# Design review: a minibinder against a HigA family antidote protein

The starting design is a 70-residue helical minibinder that lies with its first helix across a bacterial addiction module antidote protein of the HigA family.

Target sequence: MTKKTYPYVPLFERETPPVHPGEILLEEFLEPLGLSQSEFARRIGVNFRTIHDIVNGRRGISPEMAIRLSRYFKTTPQFWMNLQRDYDLWRAYRKLEEKESAVRR

Starting design: MRRRFSAREVDRLRIKLRIAIRKISEKEEEEALNEFDKIINSDDEEKAEELVRLVLAGNPRAILEFLRSQ

The two are predicted to dock like this:
């Protein structure tokens, strides 16, 4: 009777944000490869603060950064941009919902 | 008695799957993700648990062989 399932949830029906691409960069790429943030920044020719802010979710992945990441990790640039797009869309959707709820109250 | 995966865990597993099979075509990736979702949402918990183990191990051939055998 009581069965537990977990369907894929459409983006705007999610109660929590989708994963930030910086978390994916850290946990699925840098950590498994043993790359520190500072070493990685040096290898791809960017400022350490840029990588640090991305990993901590304070900075998004720009199109230029998506290309740099795709070249280094052999992904498509779209892999990174789609993660960023979903995160940004979810945040914008939730922010608009909060404004509309406050007006109706 | 039964295990469950949170939405965050499912989201993470889907991303790990995409990473593991990143070199196949977009059409084949879509098919693999659809089969993943079907199995994860099914009542067959042993099959779902085996799929999760394969995705976490990250071997693209093993994952694809499992998905295609379903």
């Amino acid at each position: 009777m009581t069965k537990k399932t977990y369907p894929y949830v459409p983006l705007f029906e999610r109660e929590t944000p989708p994963v930030h691409p910086g978390e994916i960069l850290l946990e699925e790429f840098l950590e498994p490869l043993g790359l520190s943030q500072s070493e990685f920044a040096r290898r791809i020719g960017v400022n350490f603060r840029t990588i640090h802010d991305i990993v901590n979710g304070r900075r998004g992945i720009s199109p230029e950064m998506a290309i740099r990441l795709s070249r280094y990790f052999k992904t498509t640039p779209q892999f990174w941009m789609n993660l960023q797009r979903d995160y940004d869309l979810w945040r914008a959707y939730r922010k608009l919902e909060e404004k509309e709820s406050a007006v109706r109250r | 008695m039964r295990r469950r995966f949170s939405a965050r865990e499912v989201d993470r597993l889907r991303i790990k799957l995409r990473i593991a099979i990143r070199k196949i075509s977009e059409k084949e990736e879509e098919e693999a993700l659809n089969e993943f979702d079907k199995i994860i949402n099914s009542d067959d918990e042993e099959k779902a648990e085996e799929l999760v183990r394969l995705v976490l191990a990250g071997n693209p051939r093993a994952i694809l062989e499992f998905l295609r055998s379903q």

On helix 1, Ile15 packs against target Val19, Ile24 and Leu83, and Ile19 against target Glu28, Phe29 and Phe79. Alongside them, binder Arg8, Arg12 and Lys16 form salt bridges with an acidic patch made of target Glu23, Glu27 and Glu28. Just past the helix, binder Arg22 hydrogen-bonds to the backbone of target Lys74. Binder Arg2, Val10, Arg14 and Asn41 meet the target's N-terminal loop.

All structures and binding outcomes here are computed, not measured. Each design is compared with the parent sequence, the best one up to that point.

## R3P+R18F

With R3P+R18F, predicted affinity rises, and both mutations are carried forward. On helix 1, Arg18 only grazes target Leu83, whereas Phe18 packs against target Phe79. In the binder's opening loop, Pro3 rests on target Tyr6, replacing a faint contact with target Lys4. Both trade charge for nonpolar packing, but the pose also shifts, and neither can be credited alone.

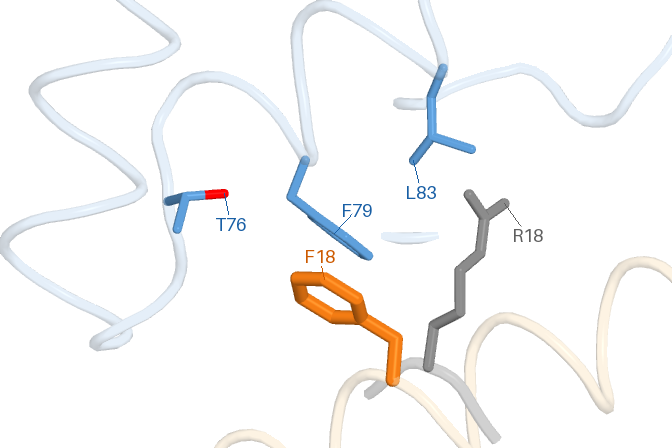
R18F near target Thr76, Phe79 and Leu83, with the old side chain gray, the new one orange and target residues blue. These views use one predicted model apiece and draw its polar contacts as dashes; a bond that most other predictions lack is treated as absent in the text.

## I40M

Checked in silico, I40M looks like a wash, and the parent sequence stays. On helix 2, Ile40 packs against target Pro7, while Met40 reaches target Tyr6. Binder Pro3, Phe5 and Val10 lose their packing on the same loop, which may offset the new contact.

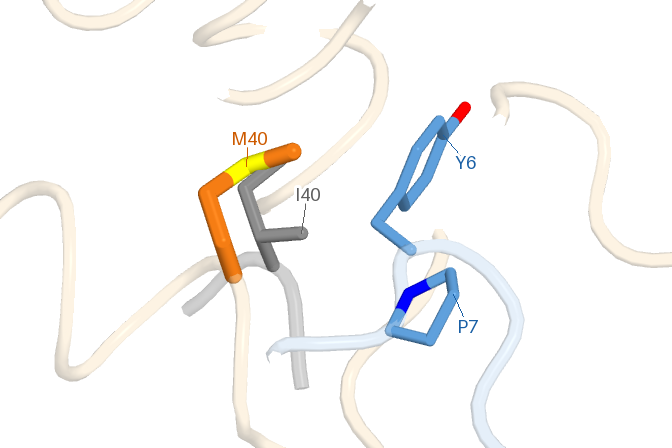
I40M beside target Tyr6 and Pro7.

## A7L+F18Q+D37Y

In the computational screen, A7L+F18Q+D37Y is predicted to strengthen binding, and all three are kept. On helix 1, Leu7 packs against target Pro7, Val9 and Arg14, where alanine hardly reached. On helix 2, Tyr37 meets target Tyr8, while Asp37 had no steady partner. Gln18 largely lets go of target Phe79, which binder Ile19 picks up. Larger side chains covering the target's loop plausibly explain the gain, though no mutation is isolated.

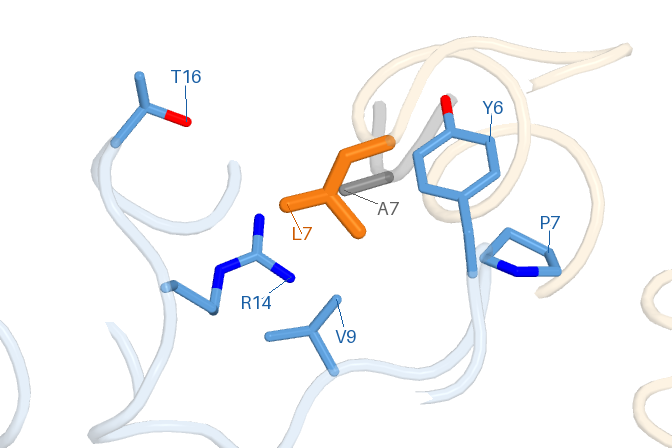
A7L among target Tyr6, Pro7, Val9, Arg14 and Thr16.

## R8L+K16E+R22V

R8L+K16E+R22V against the parent sequence: a large predicted advantage to the parent. The variant cannot be placed reliably, so only the old contacts offer clues. It removes the side chains that form salt bridges with target Glu23 and Glu28 and a hydrogen bond to the backbone of target Lys74. Glu16 would also put a negative charge beside target Glu28, a likely repulsion.

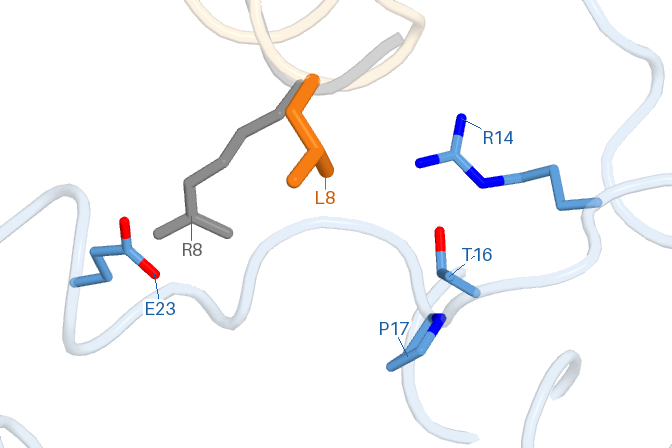
R8L, with the variant laid onto the parent's pose, near target Arg14, Thr16, Pro17 and Glu23.

## F5K+R14E+R22M+I40V

Following F5K+R14E+R22M+I40V, modelled binding is reduced. Lys5 gains packing on target Thr5 and Tyr6 and a backbone hydrogen bond to the former, and Val40 also meets target Tyr6. Binder Glu14 drops a faint contact with target Leu83. Met22 lies against target Thr75 and Phe79 but cannot donate arginine's hydrogen bond to target Lys74. That loss may outweigh the added loop contacts.

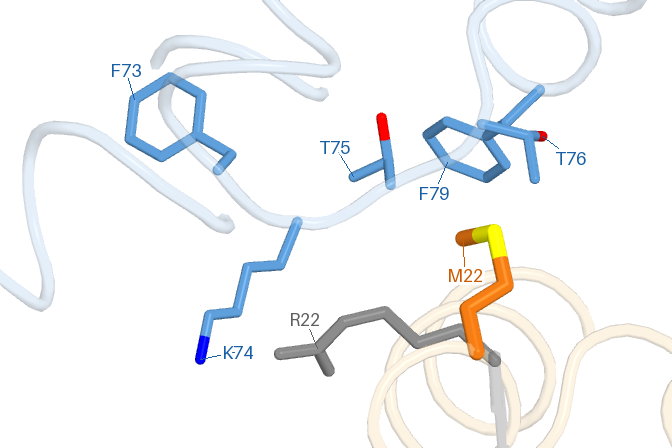
R22M beside target Phe73, Lys74, Thr75, Thr76 and Phe79.

## N41G

Once N41G is introduced, the design is predicted to bind more tightly, and it becomes the parent sequence. Asn41 on helix 2 packs against target Pro7, whereas Gly41 only brushes target Tyr6 and Pro7. Removing the side chain may give the target's loop room, but the contacts alone do not explain the gain.

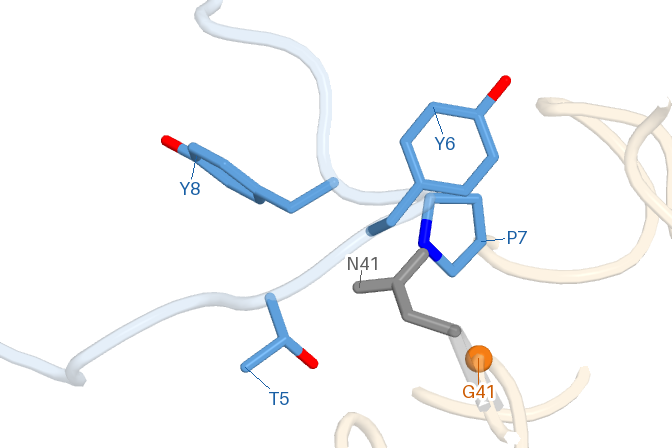
N41G next to target Thr5, Tyr6, Pro7 and Tyr8.

## M1S+V10I+I40M+V55I

With M1S+V10I+I40M+V55I, computed affinity rises, and the set is carried forward. Ile10 keeps valine's contact with target Pro7 using a larger nonpolar side chain, and binder Tyr37 renews its packing on target Tyr8. Met40 only skims target Thr5 and Pro7, and binder positions 1 and 55 make no steady contact. I40M was neutral alone, so the gain probably depends on the other mutations or the changed background.

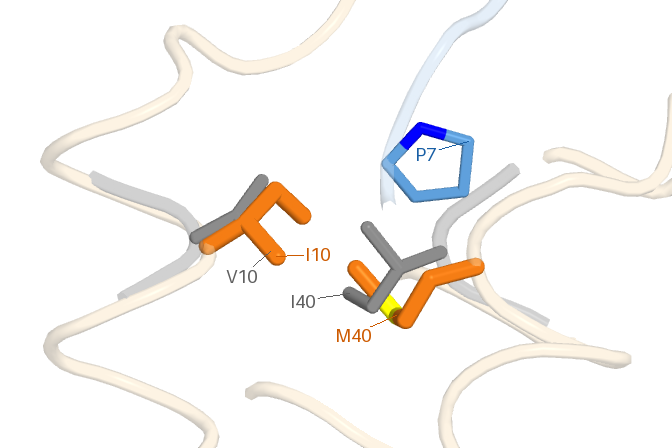
V10I and I40M around target Pro7.

## F5Y

Tested in silico, F5Y looks about even with the parent sequence and is not kept. Neither ring holds a steady target contact from this loop position, so the added hydroxyl has no evident partner. Binder Tyr37 loses its packing on target Pro7 at no apparent cost.

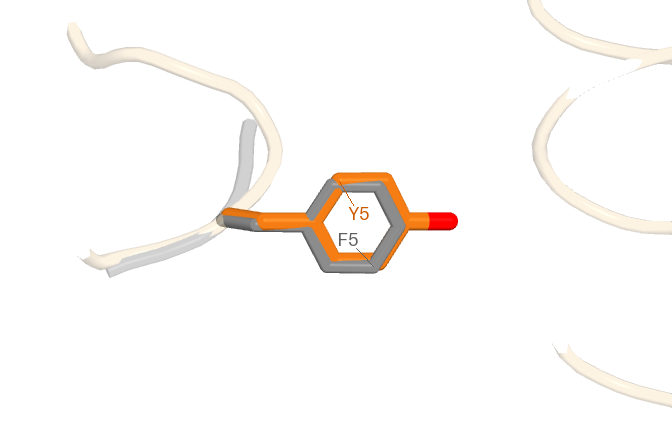
F5Y, with no target residue close enough to be drawn.

## S1Y+Q18I

The screen predicts that S1Y+Q18I greatly weakens binding. Position 1 still has no steady partner, and Ile18 packs against target Phe79, which glutamine only grazed. However, the pose shifts, and binder Arg22 loses its hydrogen bonds to the backbone of target Phe73 and Lys74, along with its packing on target Thr75. The new hydrophobic contact seems a poor trade for that anchor.

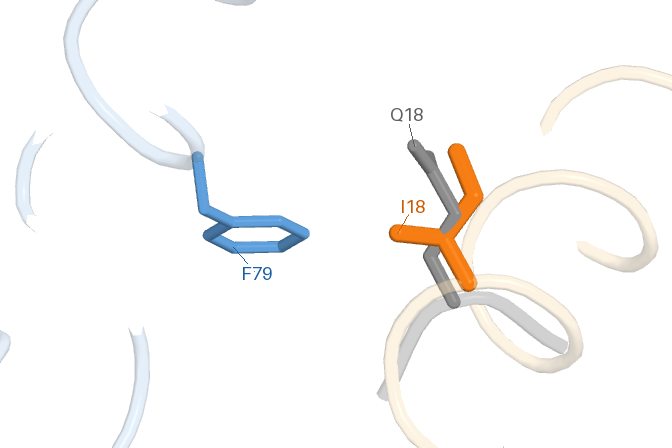
Q18I beside target Phe79.

## K16R+Y37H

K16R+Y37H versus the parent sequence: predicted binding favors the parent by a wide margin. Arg16 preserves the packing and salt bridge with target Glu28. His37 stays on target Tyr8 and hydrogen-bonds to target Tyr6, but leaves target Pro7, and the pose shifts. These modest contact changes do not account for so large a drop.

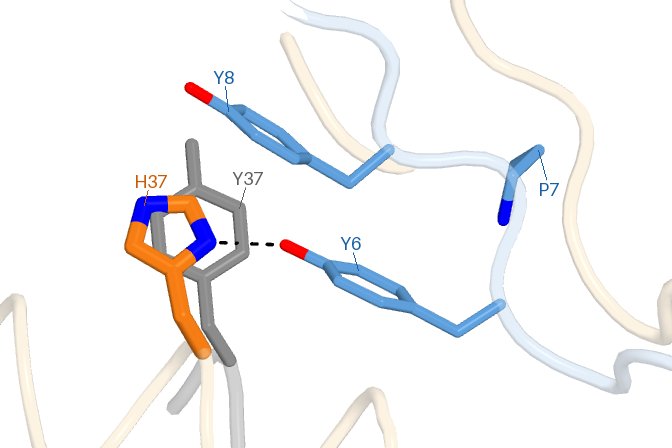
Y37H near target Tyr6, Pro7 and Tyr8.

## L7E+I15M+K16H+Y37K

Following L7E+I15M+K16H+Y37K, predicted binding is sharply reduced, and no dependable pose emerges. Charged residues replace Leu7 and Tyr37, which packed on the target's N-terminal loop. Flexible methionine replaces Ile15 at target Ile24, Phe79 and Leu83, and a mostly neutral histidine is unlikely to keep the salt bridge with target Glu28. Any of these could contribute.

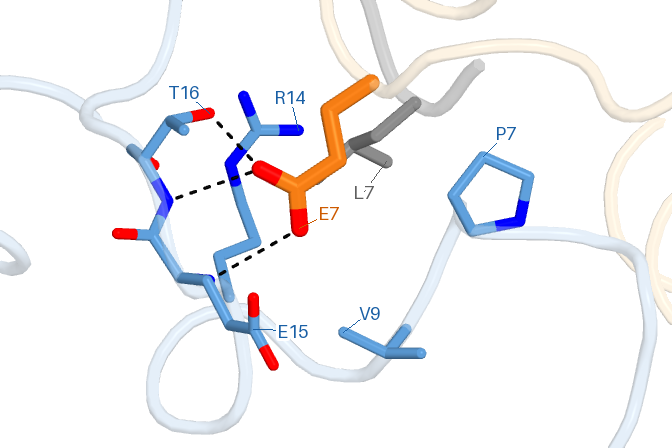
L7E with target Pro7, Val9, Arg14, Glu15 and Thr16.

## I19Y

Once I19Y is introduced, the design is expected to bind much more weakly. Ile19 fits against target Glu28, Phe29 and Phe79. Tyrosine keeps only Phe29 of these, reaching instead to target Thr75 and hydrogen-bonding to the backbone of target Phe73, while binder Arg22 loses its own bond there. The ring appears too long for this site and may compete with the arginine.

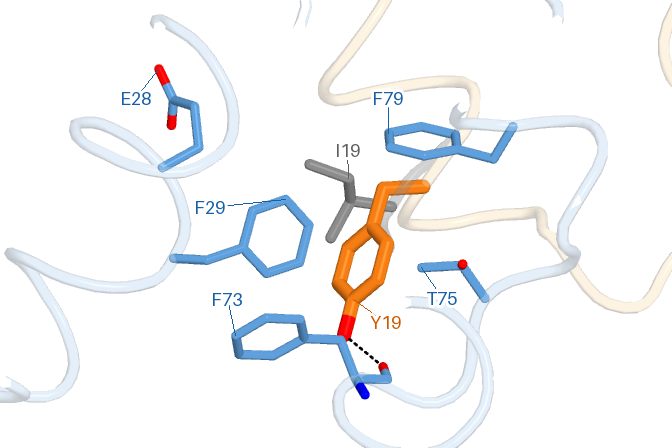
I19Y among target Glu28, Phe29, Phe73, Thr75 and Phe79.

## R12A

With R12A, predicted affinity falls steeply, and the binder's placement becomes uncertain. From helix 1, Arg12 forms salt bridges with target Glu23, Glu27 and Glu28 and packs against target Ile24. Alanine offers neither the charge nor the reach, and this lone mutation points to Arg12 as a central anchor.

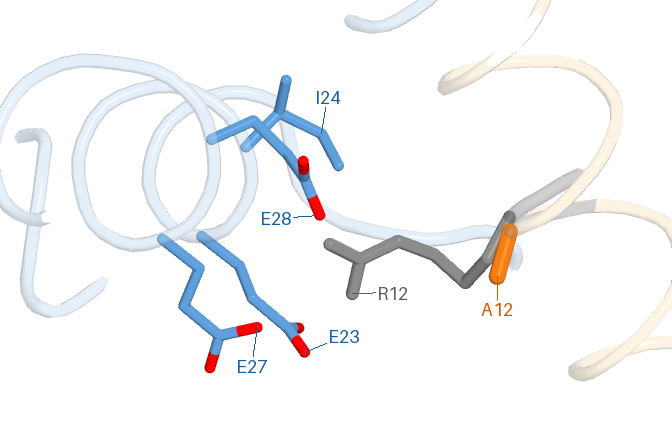
R12A facing target Glu23, Ile24, Glu27 and Glu28.

## R12Y

Checked in silico, R12Y looks like a downgrade. Tyr12 packs against target Val19, Glu23 and Ile24 and hydrogen-bonds to target Glu23 and Glu27. Its bulk and hydroxyl probably explain why it costs less than alanine, but a neutral side chain cannot replace the salt bridges.

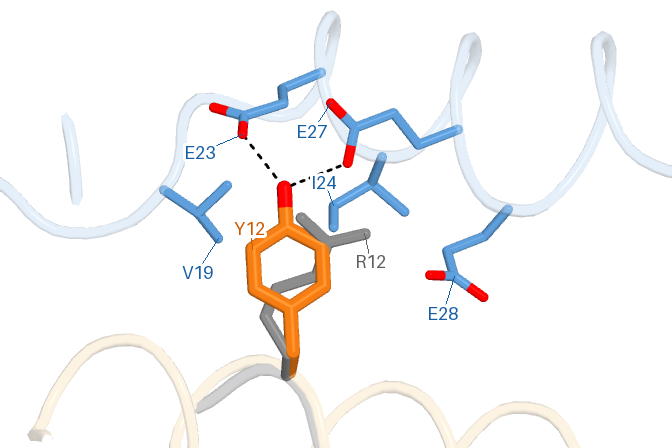
R12Y with target Val19, Glu23, Ile24, Glu27 and Glu28.

## R2M+R12M+Q18N

In the computational screen, R2M+R12M+Q18N is predicted to weaken binding severely. Met12 packs against target Val19, Ile24 and Glu28 without any salt bridge. Binder Arg8 gains one with target Glu27 and Asn18 meets target Phe79, while Arg22 loses its bond to target Phe73. Position 2 has no steady contact either way. The missing charge at position 12 is a likely cause, though the other mutations may add to it.

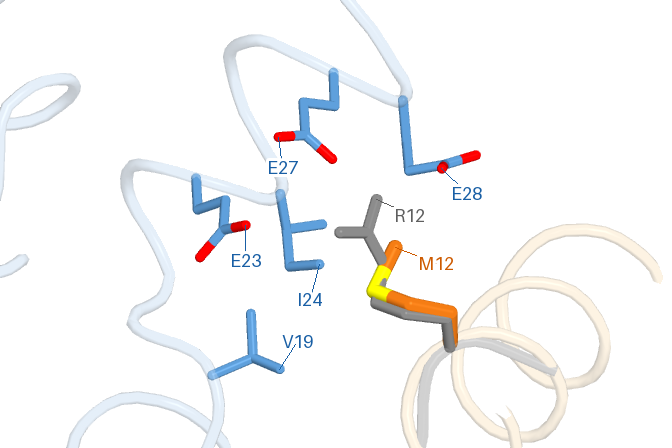
R12M near target Val19, Glu23, Ile24, Glu27 and Glu28.

## E29L+D43N

Once E29L+D43N is introduced, the design is modelled as a tighter binder, and both mutations are kept. Neither position 29 on helix 2 nor position 43 in the following loop steadily touches the target, before or after. The pose shifts, and shedding negative charge might ease the approach to an acidic surface, but no direct contact explains the result.

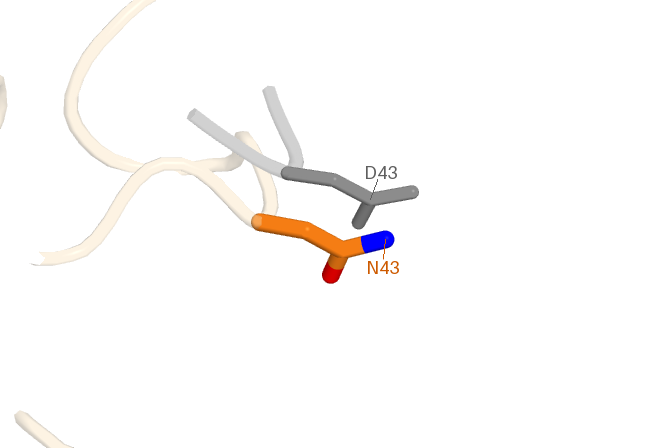
D43N, with no target residue near enough to be drawn.

## R14I+E30L

Following R14I+E30L, computed binding is reduced, so the parent sequence stands. Binder Arg14 only grazes target Leu83, and Ile14 has no steady partner, nor does either residue at position 30 on helix 2. The pose shifts, but the contacts leave the loss unexplained.

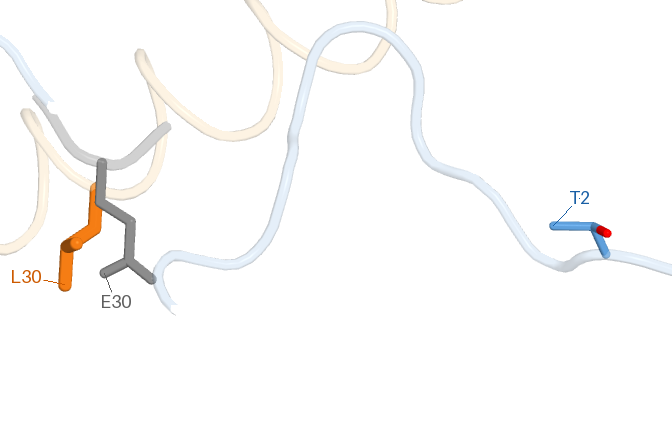
E30L near target Thr2.

## The final design

The best design overall is the one produced by E29L+D43N, which is predicted to bind far better than the start. It carries M1S+R3P+A7L+V10I+R18Q+E29L+D37Y+I40M+N41G+D43N+V55I, and its interface is modelled with confidence.

Final sequence: SRPRFSLREIDRLRIKLQIAIRKISEKELEEALNEFYKIMGSNDEEKAEELVRLILAGNPRAILEFLRSQ

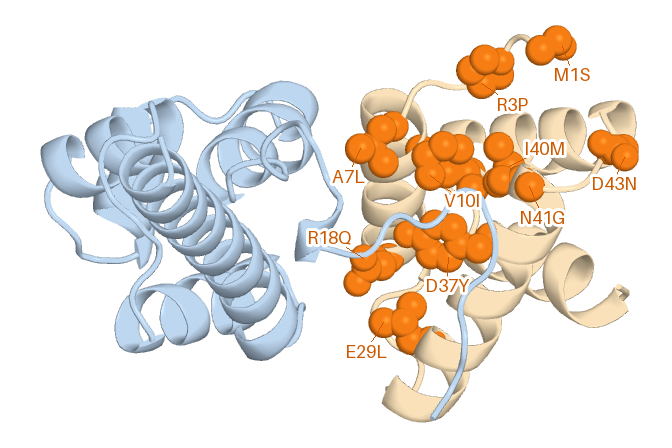
The whole final complex, with the target pale blue, the binder pale orange and side chains that differ from the start as orange spheres.

## What this target wants from a binder

The predictions favor a helix with positive charges beside compact hydrophobic residues. Arg12 is the clearest requirement, spanning target Glu23, Glu27 and Glu28, and every design that replaces it fares worse. Binder Arg8 and Lys16 flank it, while Asp11 pairs with target Arg14. Binder Ile15 and Ile19 cover target Ile24, Phe29, Phe79 and Leu83, and Arg22 donates hydrogen bonds to the backbone of target Phe73 and Lys74.

Along the target's N-terminal loop, the predictions favor nonpolar or aromatic side chains at binder positions 7, 10 and 37, although that evidence comes from combined mutations. Position 40 accepts isoleucine or methionine, and glycine is preferred to asparagine at 41.

They disfavor removing positive charge opposite the acidic patch, placing tyrosine at 19, and disturbing the hydrogen bonds of Arg22. Several designs gain packing while losing one of these anchors, and each is predicted to bind more weakly.